# Minibinder mutations against a Lactiplantibacillus TetR-type protein

An arginine stood out on one helix of the target, an HTH tetR-type domain-containing protein from Lactiplantibacillus, where acidic side chains of an 89-residue minibinder gathered around it. All structures and binding outcomes described here were computed, not measured.

Target sequence: MISAHQQETKQRIAAALLKLIQDKAFKTVTVADILRAAKISRGTFYRYYLDKYDLLDQYEDQLINAMTAIFEKYPKPDLTELSAKSDVDAFYVMMMFIYQHRRSIRTLVNCPETALLTKMRHLIGEQLVIGSPISISNNQAESLQVPPQLARALIVENVVTILNYWLNQMPMVSPTAAYATFLHSRLLSPLDLATILTGSAQVTPDTMKMKPSLNK

Starting binder: ESLQYRVTKKLAESFGLSKKQFDKLYNAVKDIDDLEDATNKLQALAEEIKGIDPNAFLLQDDEDGDVYLDVVQNDGGGSSKFKPTIYKV

The predicted pose of the binder on its target:
């Protein structure tokens, strides 16, 4: 529990670090640079942080905690259900949060020393709701031989990849537009993606259009 | 009327703010030009004065530079039903 004054001080220190790493590599930033930029004493910095890496870690945790709170308040997305509804879910509100803090979050995800994407992977993995399994044939399930843990990780990576791509668009599109892309992209198979990379829609040759009925 | 005034007015209408609450928000953001900074200030102050969830609204722009207020509110259909409303400002 910290006072309003302590919270303001911590925000000033974090803002100073984020501004510095926009212009120079994090490993070259000194505590002295941070003290100067935040207009604080050395004693004040070490009251809150062990070093600059602790500062980075605590700020990442602050962002993750805020996103966790969103998932506690708003309805979680169900990945087995297309969002044809007009209702919003926690993922949309999280995208609003990311957009609002885009300057800071973009800076962090592009910083090699950050663990933010790793922490987001964990958060998203913990918040995924896998509803009723989509029935697939026993032959397809057996041929895949994919452990559930790997399947979950692949889903999480798809989501994080989409978020990271969105963060680095220039200009960054609105949460509304990005959410629509997210809904569409999560339905794409590796084959669908390969088709996009070839620059062509899947062209159905005449011999493959529709099979005639074989009912004799 | 300035962008900051129109945004604050729409926010006040959406969340039922009093004139005093409106004035406090507007005076806090009237000199802030950056959209992200203005939104941060509005979110923090709206939470302080009216208990509004900071995540319940956002300022966003489009490619043409038009500014929108995105508001997420419970629509009264249940505790889990939230609807977005996007206002061109």
């Amino acid at each position: 529990m910290i006072s309003a004054h302590q919270q303001e001080t911590k925000q000033r220190i974090a803002a100073a670090l984020l501004k510095l790493i926009q212009d120079k590599a994090f490993k070259t930033v000194t505590v002295a640079d941070i003290l100067r930029a935040a207009k604080i004493s050395r004693g004040t910095f070490y009251r809150y942080y062990l070093d600059k890496y602790d500062l980075l870690d605590q700020y990442e945790d602050q962002l993750i905690n805020a996103m966790t709170a969103i998932f506690e308040k708003y309805p979680k997305p169900d990945l087995t259900e297309l969002s044809a509804k007009s209702d919003v879910d926690a993922f949309y509100v999280m995208m609003m949060f990311i957009y609002q803090h885009r300057r800071s979050i973009r800076t962090l995800v592009n910083c090699p020393e950050t663990a933010l994407l790793t922490k987001m992977r964990h958060l998203i993995g913990e918040q995924l709701v896998i509803g009723s399994p989509i029935s697939i044939s026993n032959n397809q399930a057996e041929s895949l031989q994919v452990p559930p843990q790997l399947a979950r990780a692949l889903i999480v990576e798809n989501v994080v990849t989409i978020l990271n791509y969105w963060l680095n668009q220039m200009p960054m599109v609105s949460p509304t537009a990005a959410y629509a892309t997210f809904l569409h992209s999560r339905l794409l198979s590796p084959l669908d993606l390969a088709t996009i990379l070839t620059g062509s829609a899947q062209v159905t040759p005449d011999t493959m259009k529709m099979k005639p009925s074989l009912n004799k | 009327e300035s962008l900051q005034y129109r945004v604050t007015k729409k926010l006040a209408e959406s969340f039922g703010l009093s004139k005093k609450q409106f004035d406090k928000l507007y005076n806090a953001v009237k000199d802030i030009d950056d959209l992200e900074d203005a939104t941060n200030k509005l979110q923090a102050l709206a939470e302080e004065i009216k208990g509004i969830d900071p995540n319940a609204f956002l300022l966003q722009d489009d490619e043409d530079g038009d500014v929108y207020l995105d508001v997420v509110q419970n629509d009264g259909g249940g505790s889990s039903k939230f609807k977005p409303t996007i206002y061109k400002v």

That arginine, target Arg103, formed salt bridges with binder Asp34, Glu36 and Asp37, while the binder's strands lay against target Val88, Tyr92, Met96 and Tyr99. Each candidate mutated the best binder so far, called the parent sequence.

## p.Asp70Val and p.Pro84Tyr

Binder Asp70, on strand 2, hydrogen-bonded to target Tyr92 and touched Met96, while binder Pro84, on strand 3, rested on target Val88. When both mutations were modeled, the complex was greatly destabilized. No reliable pose emerged. Valine's inability to keep the hydrogen bond or tyrosine's bulk may have been responsible. Neither was kept.

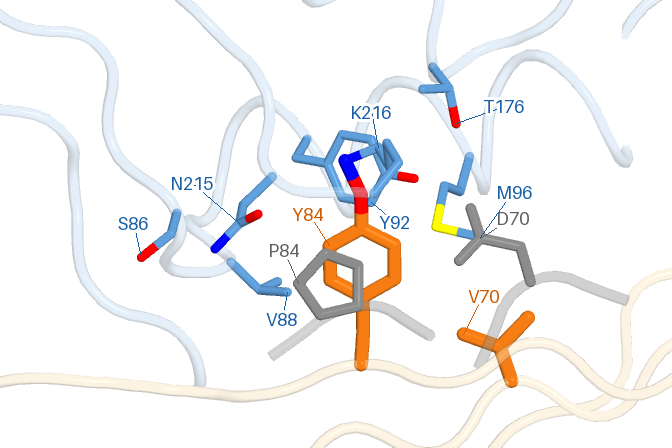
Mutations p.Asp70Val and p.Pro84Tyr, with old side chains gray, new ones orange and target residues, including Val88, Tyr92 and Met96, blue. Dashes in these pictures mark polar contacts in a single prediction; the text goes by what most predictions agree on, which may be fewer bonds.

## p.Asp53Glu and p.Asn55Arg

In a binder loop, Asp53 formed a salt bridge with target Lys73 and a hydrogen bond with Tyr74, and nearby Asn55 touched target Ile70. The variant was judged likely to bind far less avidly than the parent sequence, and was dropped. Its placement was uncertain, though arginine could have been repelled by target Lys73.

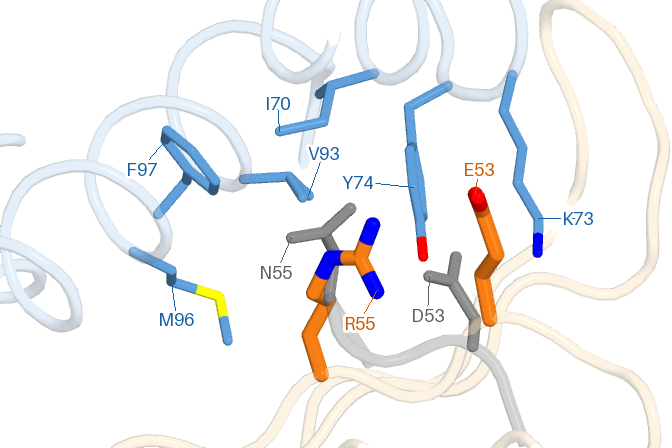
Mutations p.Asp53Glu and p.Asn55Arg, overlaid on the earlier pose near target Ile70, Lys73 and Tyr74.

## p.Tyr68Asn

Binder Tyr68, on strand 2, had no consistent target contact. Asparagine likely made this a much looser binder than the parent sequence, which stood. No dependable complex was found, and lost contacts offered no explanation. The aromatic ring may have supported the binder's own fold.

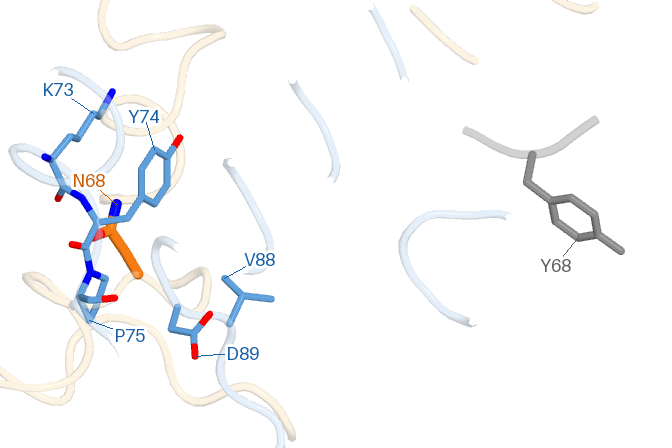
Mutation p.Tyr68Asn, overlaid on the earlier pose with target Tyr74, Pro75 and Val88.

## p.Pro84Lys

Binder Pro84 lay against target Val88. The lysine variant was predicted to engage the target more strongly than the parent sequence did. Lys84 packed against target Tyr92, although binder Gln60 lost contact with target Pro175 and binder Asp61 lost its hydrogen bond to target Tyr99. Lysine's long, flexible chain plausibly suited the aromatic ring, and removing proline may have relieved the strand. This candidate became the parent sequence.

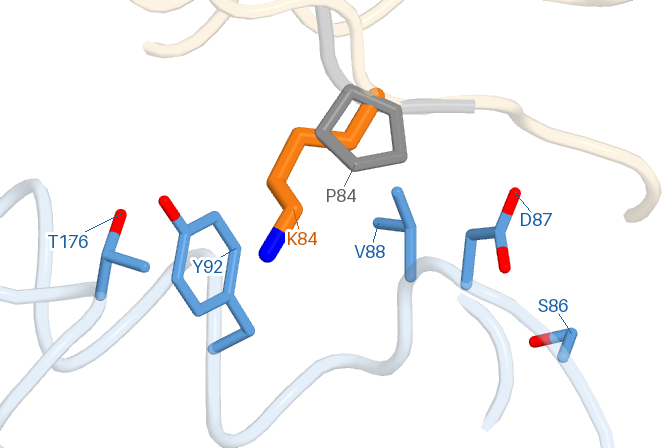
Mutation p.Pro84Lys with target Asp87, Val88, Tyr92 and Thr176.

## p.Asn55Trp and p.Lys84Arg

Binder Asn55 touched target Ile70, and binder Lys84 touched target Tyr92. For binding, the pair presumably made this candidate far inferior to the parent sequence. Yet Trp55 reached target Val93 as well as Ile70, and Arg84 hydrogen-bonded to target Tyr92 and Thr176. These added contacts did not explain the decline, and both mutations were discarded.

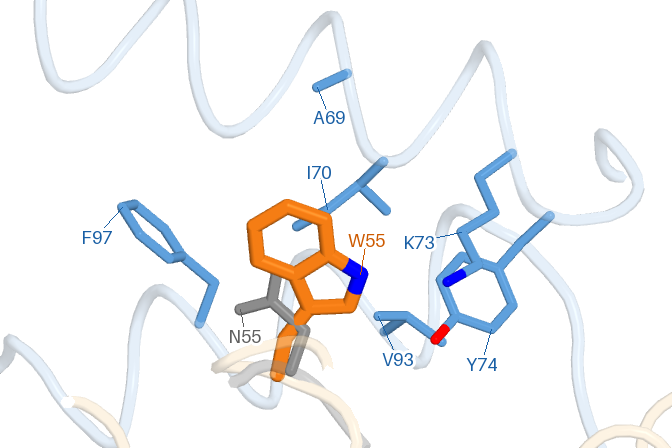
Mutation p.Asn55Trp with target Ile70, Val93 and Phe97.

## p.Lys9Glu and p.Gln60Asp

Binder Lys9, on helix 1, had no lasting target contact, while Gln60, on strand 1, leaned on target Tyr99. When the mutations were modeled, the complex's stability was essentially unaffected. Glu9 stayed off the interface and Asp60 still met target Tyr99, suggesting that a shorter polar residue was tolerated. Binder Lys84 gained contact with target Val88, while binder Leu58 lost target Gln100 and Pro175. The parent sequence was retained.

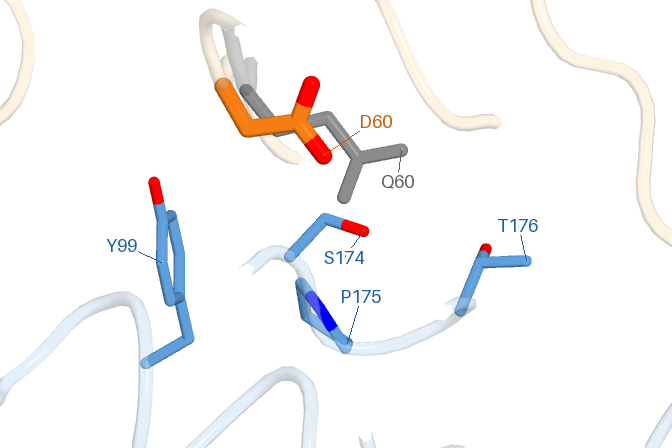
Mutation p.Gln60Asp with target Tyr99, Ser174, Pro175 and Thr176.

## p.Asn55Tyr

Binder Asn55, beside target Ile70, was next mutated alone. The tyrosine variant was expected to bind less avidly than the parent sequence, and was set aside. The ring touched target Ala66, Ile70 and Phe97, so wider hydrophobic coverage brought no benefit. Asparagine may have favored a loop shape that tyrosine did not.

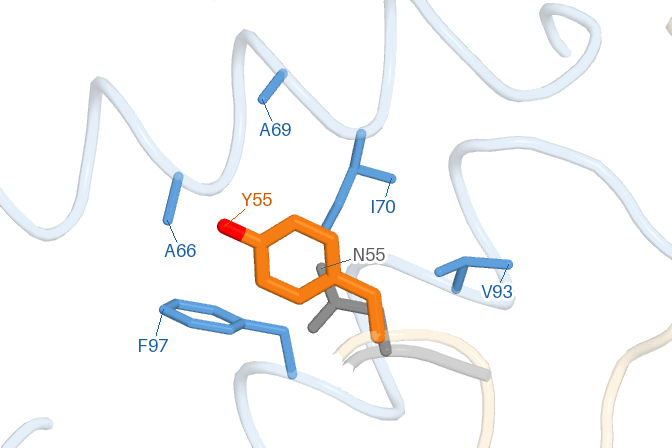
Mutation p.Asn55Tyr with target Ala66, Ile70 and Phe97.

## p.Asn55Glu and p.Phe82Trp

Binder Asn55 contacted target Ile70, and binder Phe82, on strand 3, nestled against target Lys73, Tyr74, Pro75 and Val88. Together the mutations likely gave a looser binder than the parent sequence.

Glu55 formed a salt bridge with target Lys73 and touched Tyr74 and Val93 instead of Ile70. Trp82 kept phenylalanine's contacts and added a backbone hydrogen bond to target Ser86. Binder Asp53, however, lost its hydrogen bond to target Tyr74, perhaps because a second acid disturbed the loop. Neither mutation was carried forward.

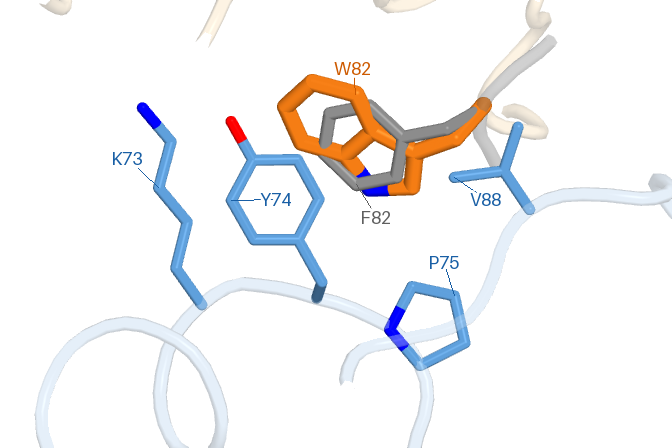
Mutation p.Phe82Trp with target Lys73, Tyr74, Pro75 and Val88.

## p.Asn40Tyr and p.Leu58Lys

Binder Asn40, on helix 3, hydrogen-bonded to target Gln100, and binder Leu58, on strand 1, sat among target Met96, Tyr99, Gln100 and Pro175. In the predictions, this variant engaged the target far less strongly than the parent sequence did. It found no convincing pose and was rejected. Placing a charge in a largely nonpolar patch was a plausible cause, as was replacing the hydrogen-bonding amide with a bulky ring.

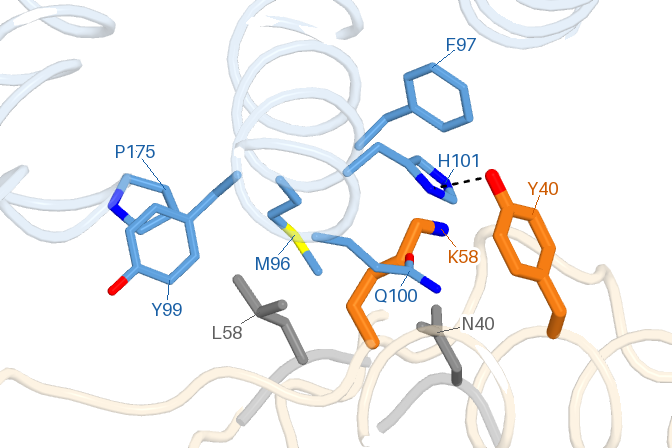
Mutations p.Asn40Tyr and p.Leu58Lys with target Met96, Tyr99, Gln100 and Pro175.

## p.Gln60Leu

Binder Gln60 rested against target Tyr99. Leucine presumably left binding far inferior to that of the parent sequence, and was not kept. Leu60 only grazed Tyr99, and distant contacts shifted: binder Glu36 lost its backbone hydrogen bond to target Gln100, and binder Asp53 lost its polar links to target Lys73 and Tyr74. New contacts, including binder Phe57 against target Val93, suggested that the binder had settled differently.

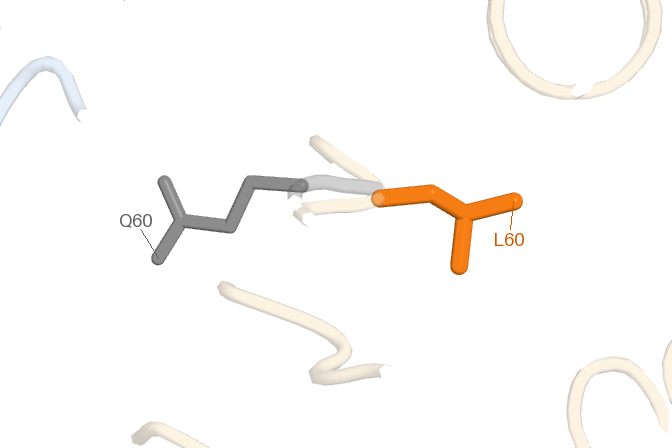
Mutation p.Gln60Leu, with the old binder overlaid on the new pose and no target residue near enough to draw.

## p.Leu35Gln and p.Gln60Ser

Binder Leu35, on helix 3, had no regular target partner, and binder Gln60 touched target Tyr99. When these mutations were modeled, the complex was stabilized. Gln35 brushed target Arg102, and Ser60 kept the Tyr99 contact. Binder Asp61 gained a backbone hydrogen bond to target Tyr99, and binder Lys84 reached target Val88. Small, polar serine may have let the strand settle closer, but neither mutation was tested alone. Both joined p.Pro84Lys in the parent sequence.

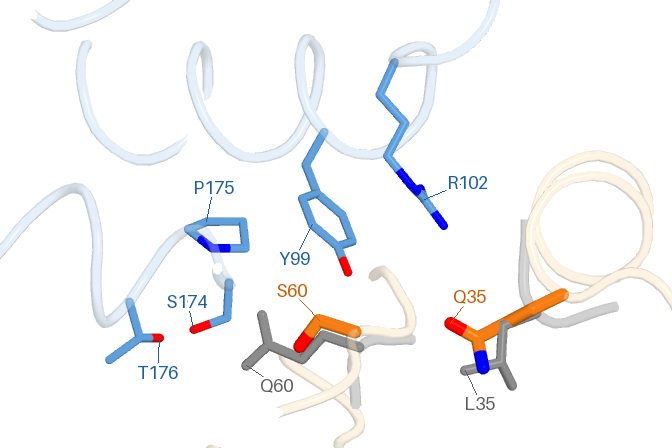
Mutations p.Leu35Gln and p.Gln60Ser with target Tyr99, Arg102 and Pro175.

## p.Ala38Leu and p.Ser60Phe

Binder Ala38, on helix 3, made no persistent target contact, while binder Ser60 met target Tyr99. This variant was judged likely to bind much less avidly than the parent sequence, and was abandoned. It could not be placed reliably. Phenylalanine may have shared leucine's poor fit at position 60, although enlarging Ala38 could also have strained the fold.

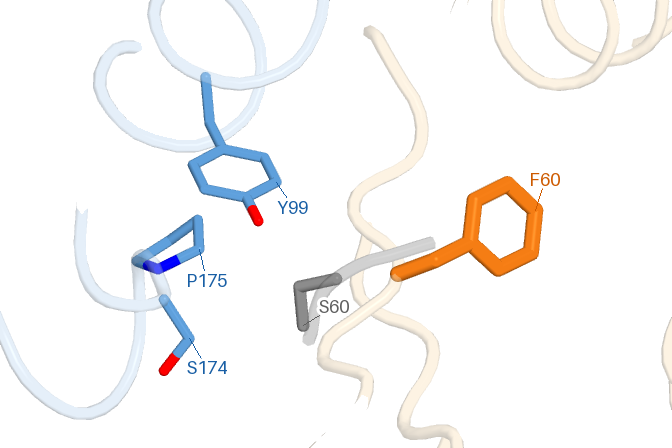
Mutation p.Ser60Phe, overlaid on the earlier pose near target Tyr99, Ser174 and Pro175.

## p.Phe82Met and p.Lys83Ser

On binder strand 3, Phe82 covered target Tyr74, Pro75 and Val88, and its neighbor Lys83 skimmed Val88. The mutations likely made the binder neither tighter nor looser than the parent sequence, which stayed in place. Both new residues reproduced the old contacts, suggesting that a flexible hydrophobic chain could stand in for the ring.

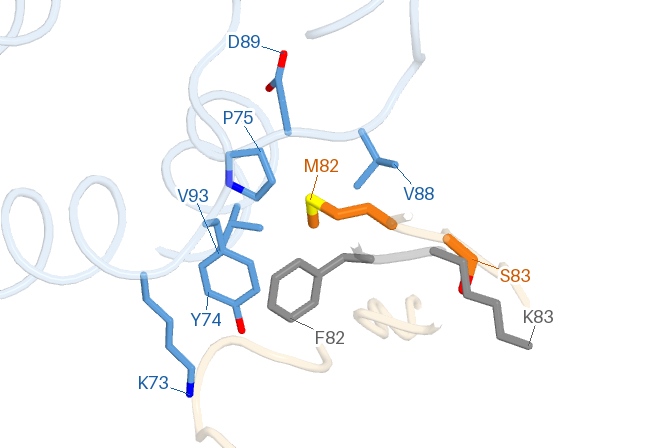
Mutations p.Phe82Met and p.Lys83Ser with target Tyr74, Pro75 and Val88.

## p.Gln43Leu and p.Asn55Leu

Binder Gln43, on helix 3, scarcely reached target Gln100, and binder Asn55 touched target Ile70. As a binder, the double-leucine candidate was presumably far inferior to the parent sequence. Leu43 packed against target Gln100, and Leu55 against target Ile70, Val93 and Phe97. Binder Glu36 and Thr39 lost their hold on Gln100, so the new packing may have displaced helix 3. Both mutations were dropped.

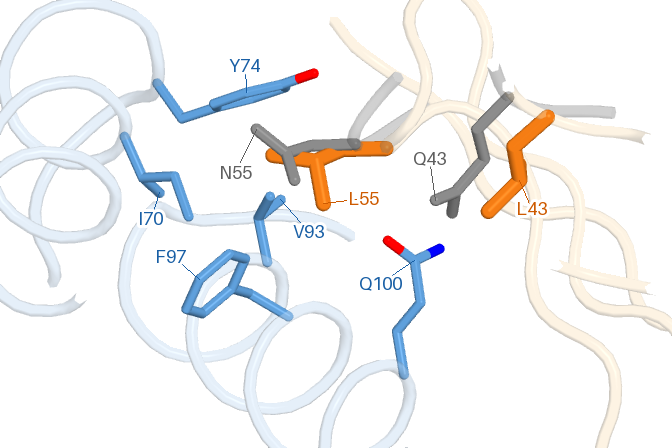
Mutations p.Gln43Leu and p.Asn55Leu with target Ile70, Val93, Phe97 and Gln100.

## p.Asp34Asn

Binder Asp34, in the loop before helix 3, formed a salt bridge with target Arg103. The asparagine variant was computed to engage the target about as strongly as the parent sequence did, and was not adopted. Neutral Asn34 made only glancing contact with Arg103, for which binder Glu36 and Asp37 probably supplied enough negative charge.

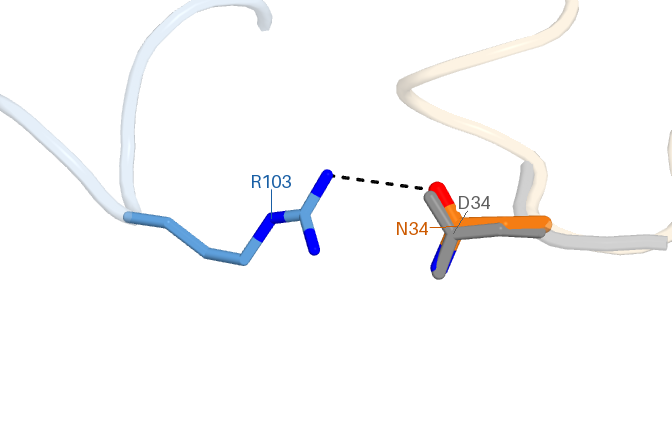
Mutation p.Asp34Asn with target Arg103.

## The design with p.Leu35Gln, p.Gln60Ser and p.Pro84Lys

The best design carried these three mutations. It was predicted to bind far better than the starting binder, with a confidently modeled interface.

Final binder: ESLQYRVTKKLAESFGLSKKQFDKLYNAVKDIDDQEDATNKLQALAEEIKGIDPNAFLLSDDEDGDVYLDVVQNDGGGSSKFKKTIYKV

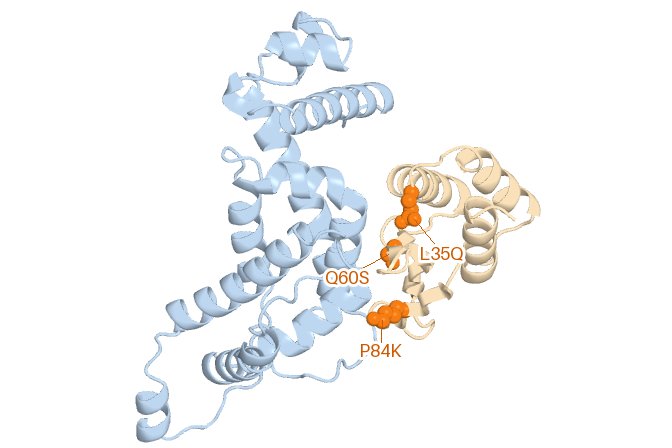
The whole final complex, with the target pale blue, the binder pale orange and side chains that differ from the start as orange spheres.

The predictions favored a hydrophobic center with polar edges. Binder Leu58 and Val72 covered target Met96, while phenylalanine or methionine at binder position 82 covered target Tyr74, Pro75 and Val88. Binder Lys84 and the hydrogen-bonding Asp70 met target Tyr92. At the edges, binder Asp53 held target Lys73 and Tyr74, binder Glu36, Thr39 and Asn40 surrounded target Gln100, and an acidic cluster faced target Arg103, though Asp34's charge appeared dispensable.

They also favored a polar residue at binder position 60, with serine in the best design, and asparagine at 55. They argued against large hydrophobic residues at either position, even where these added contacts, and against replacing binder Tyr68 with asparagine. Lysine at 58 and valine at 70 also looked risky, although each was tested only alongside another mutation.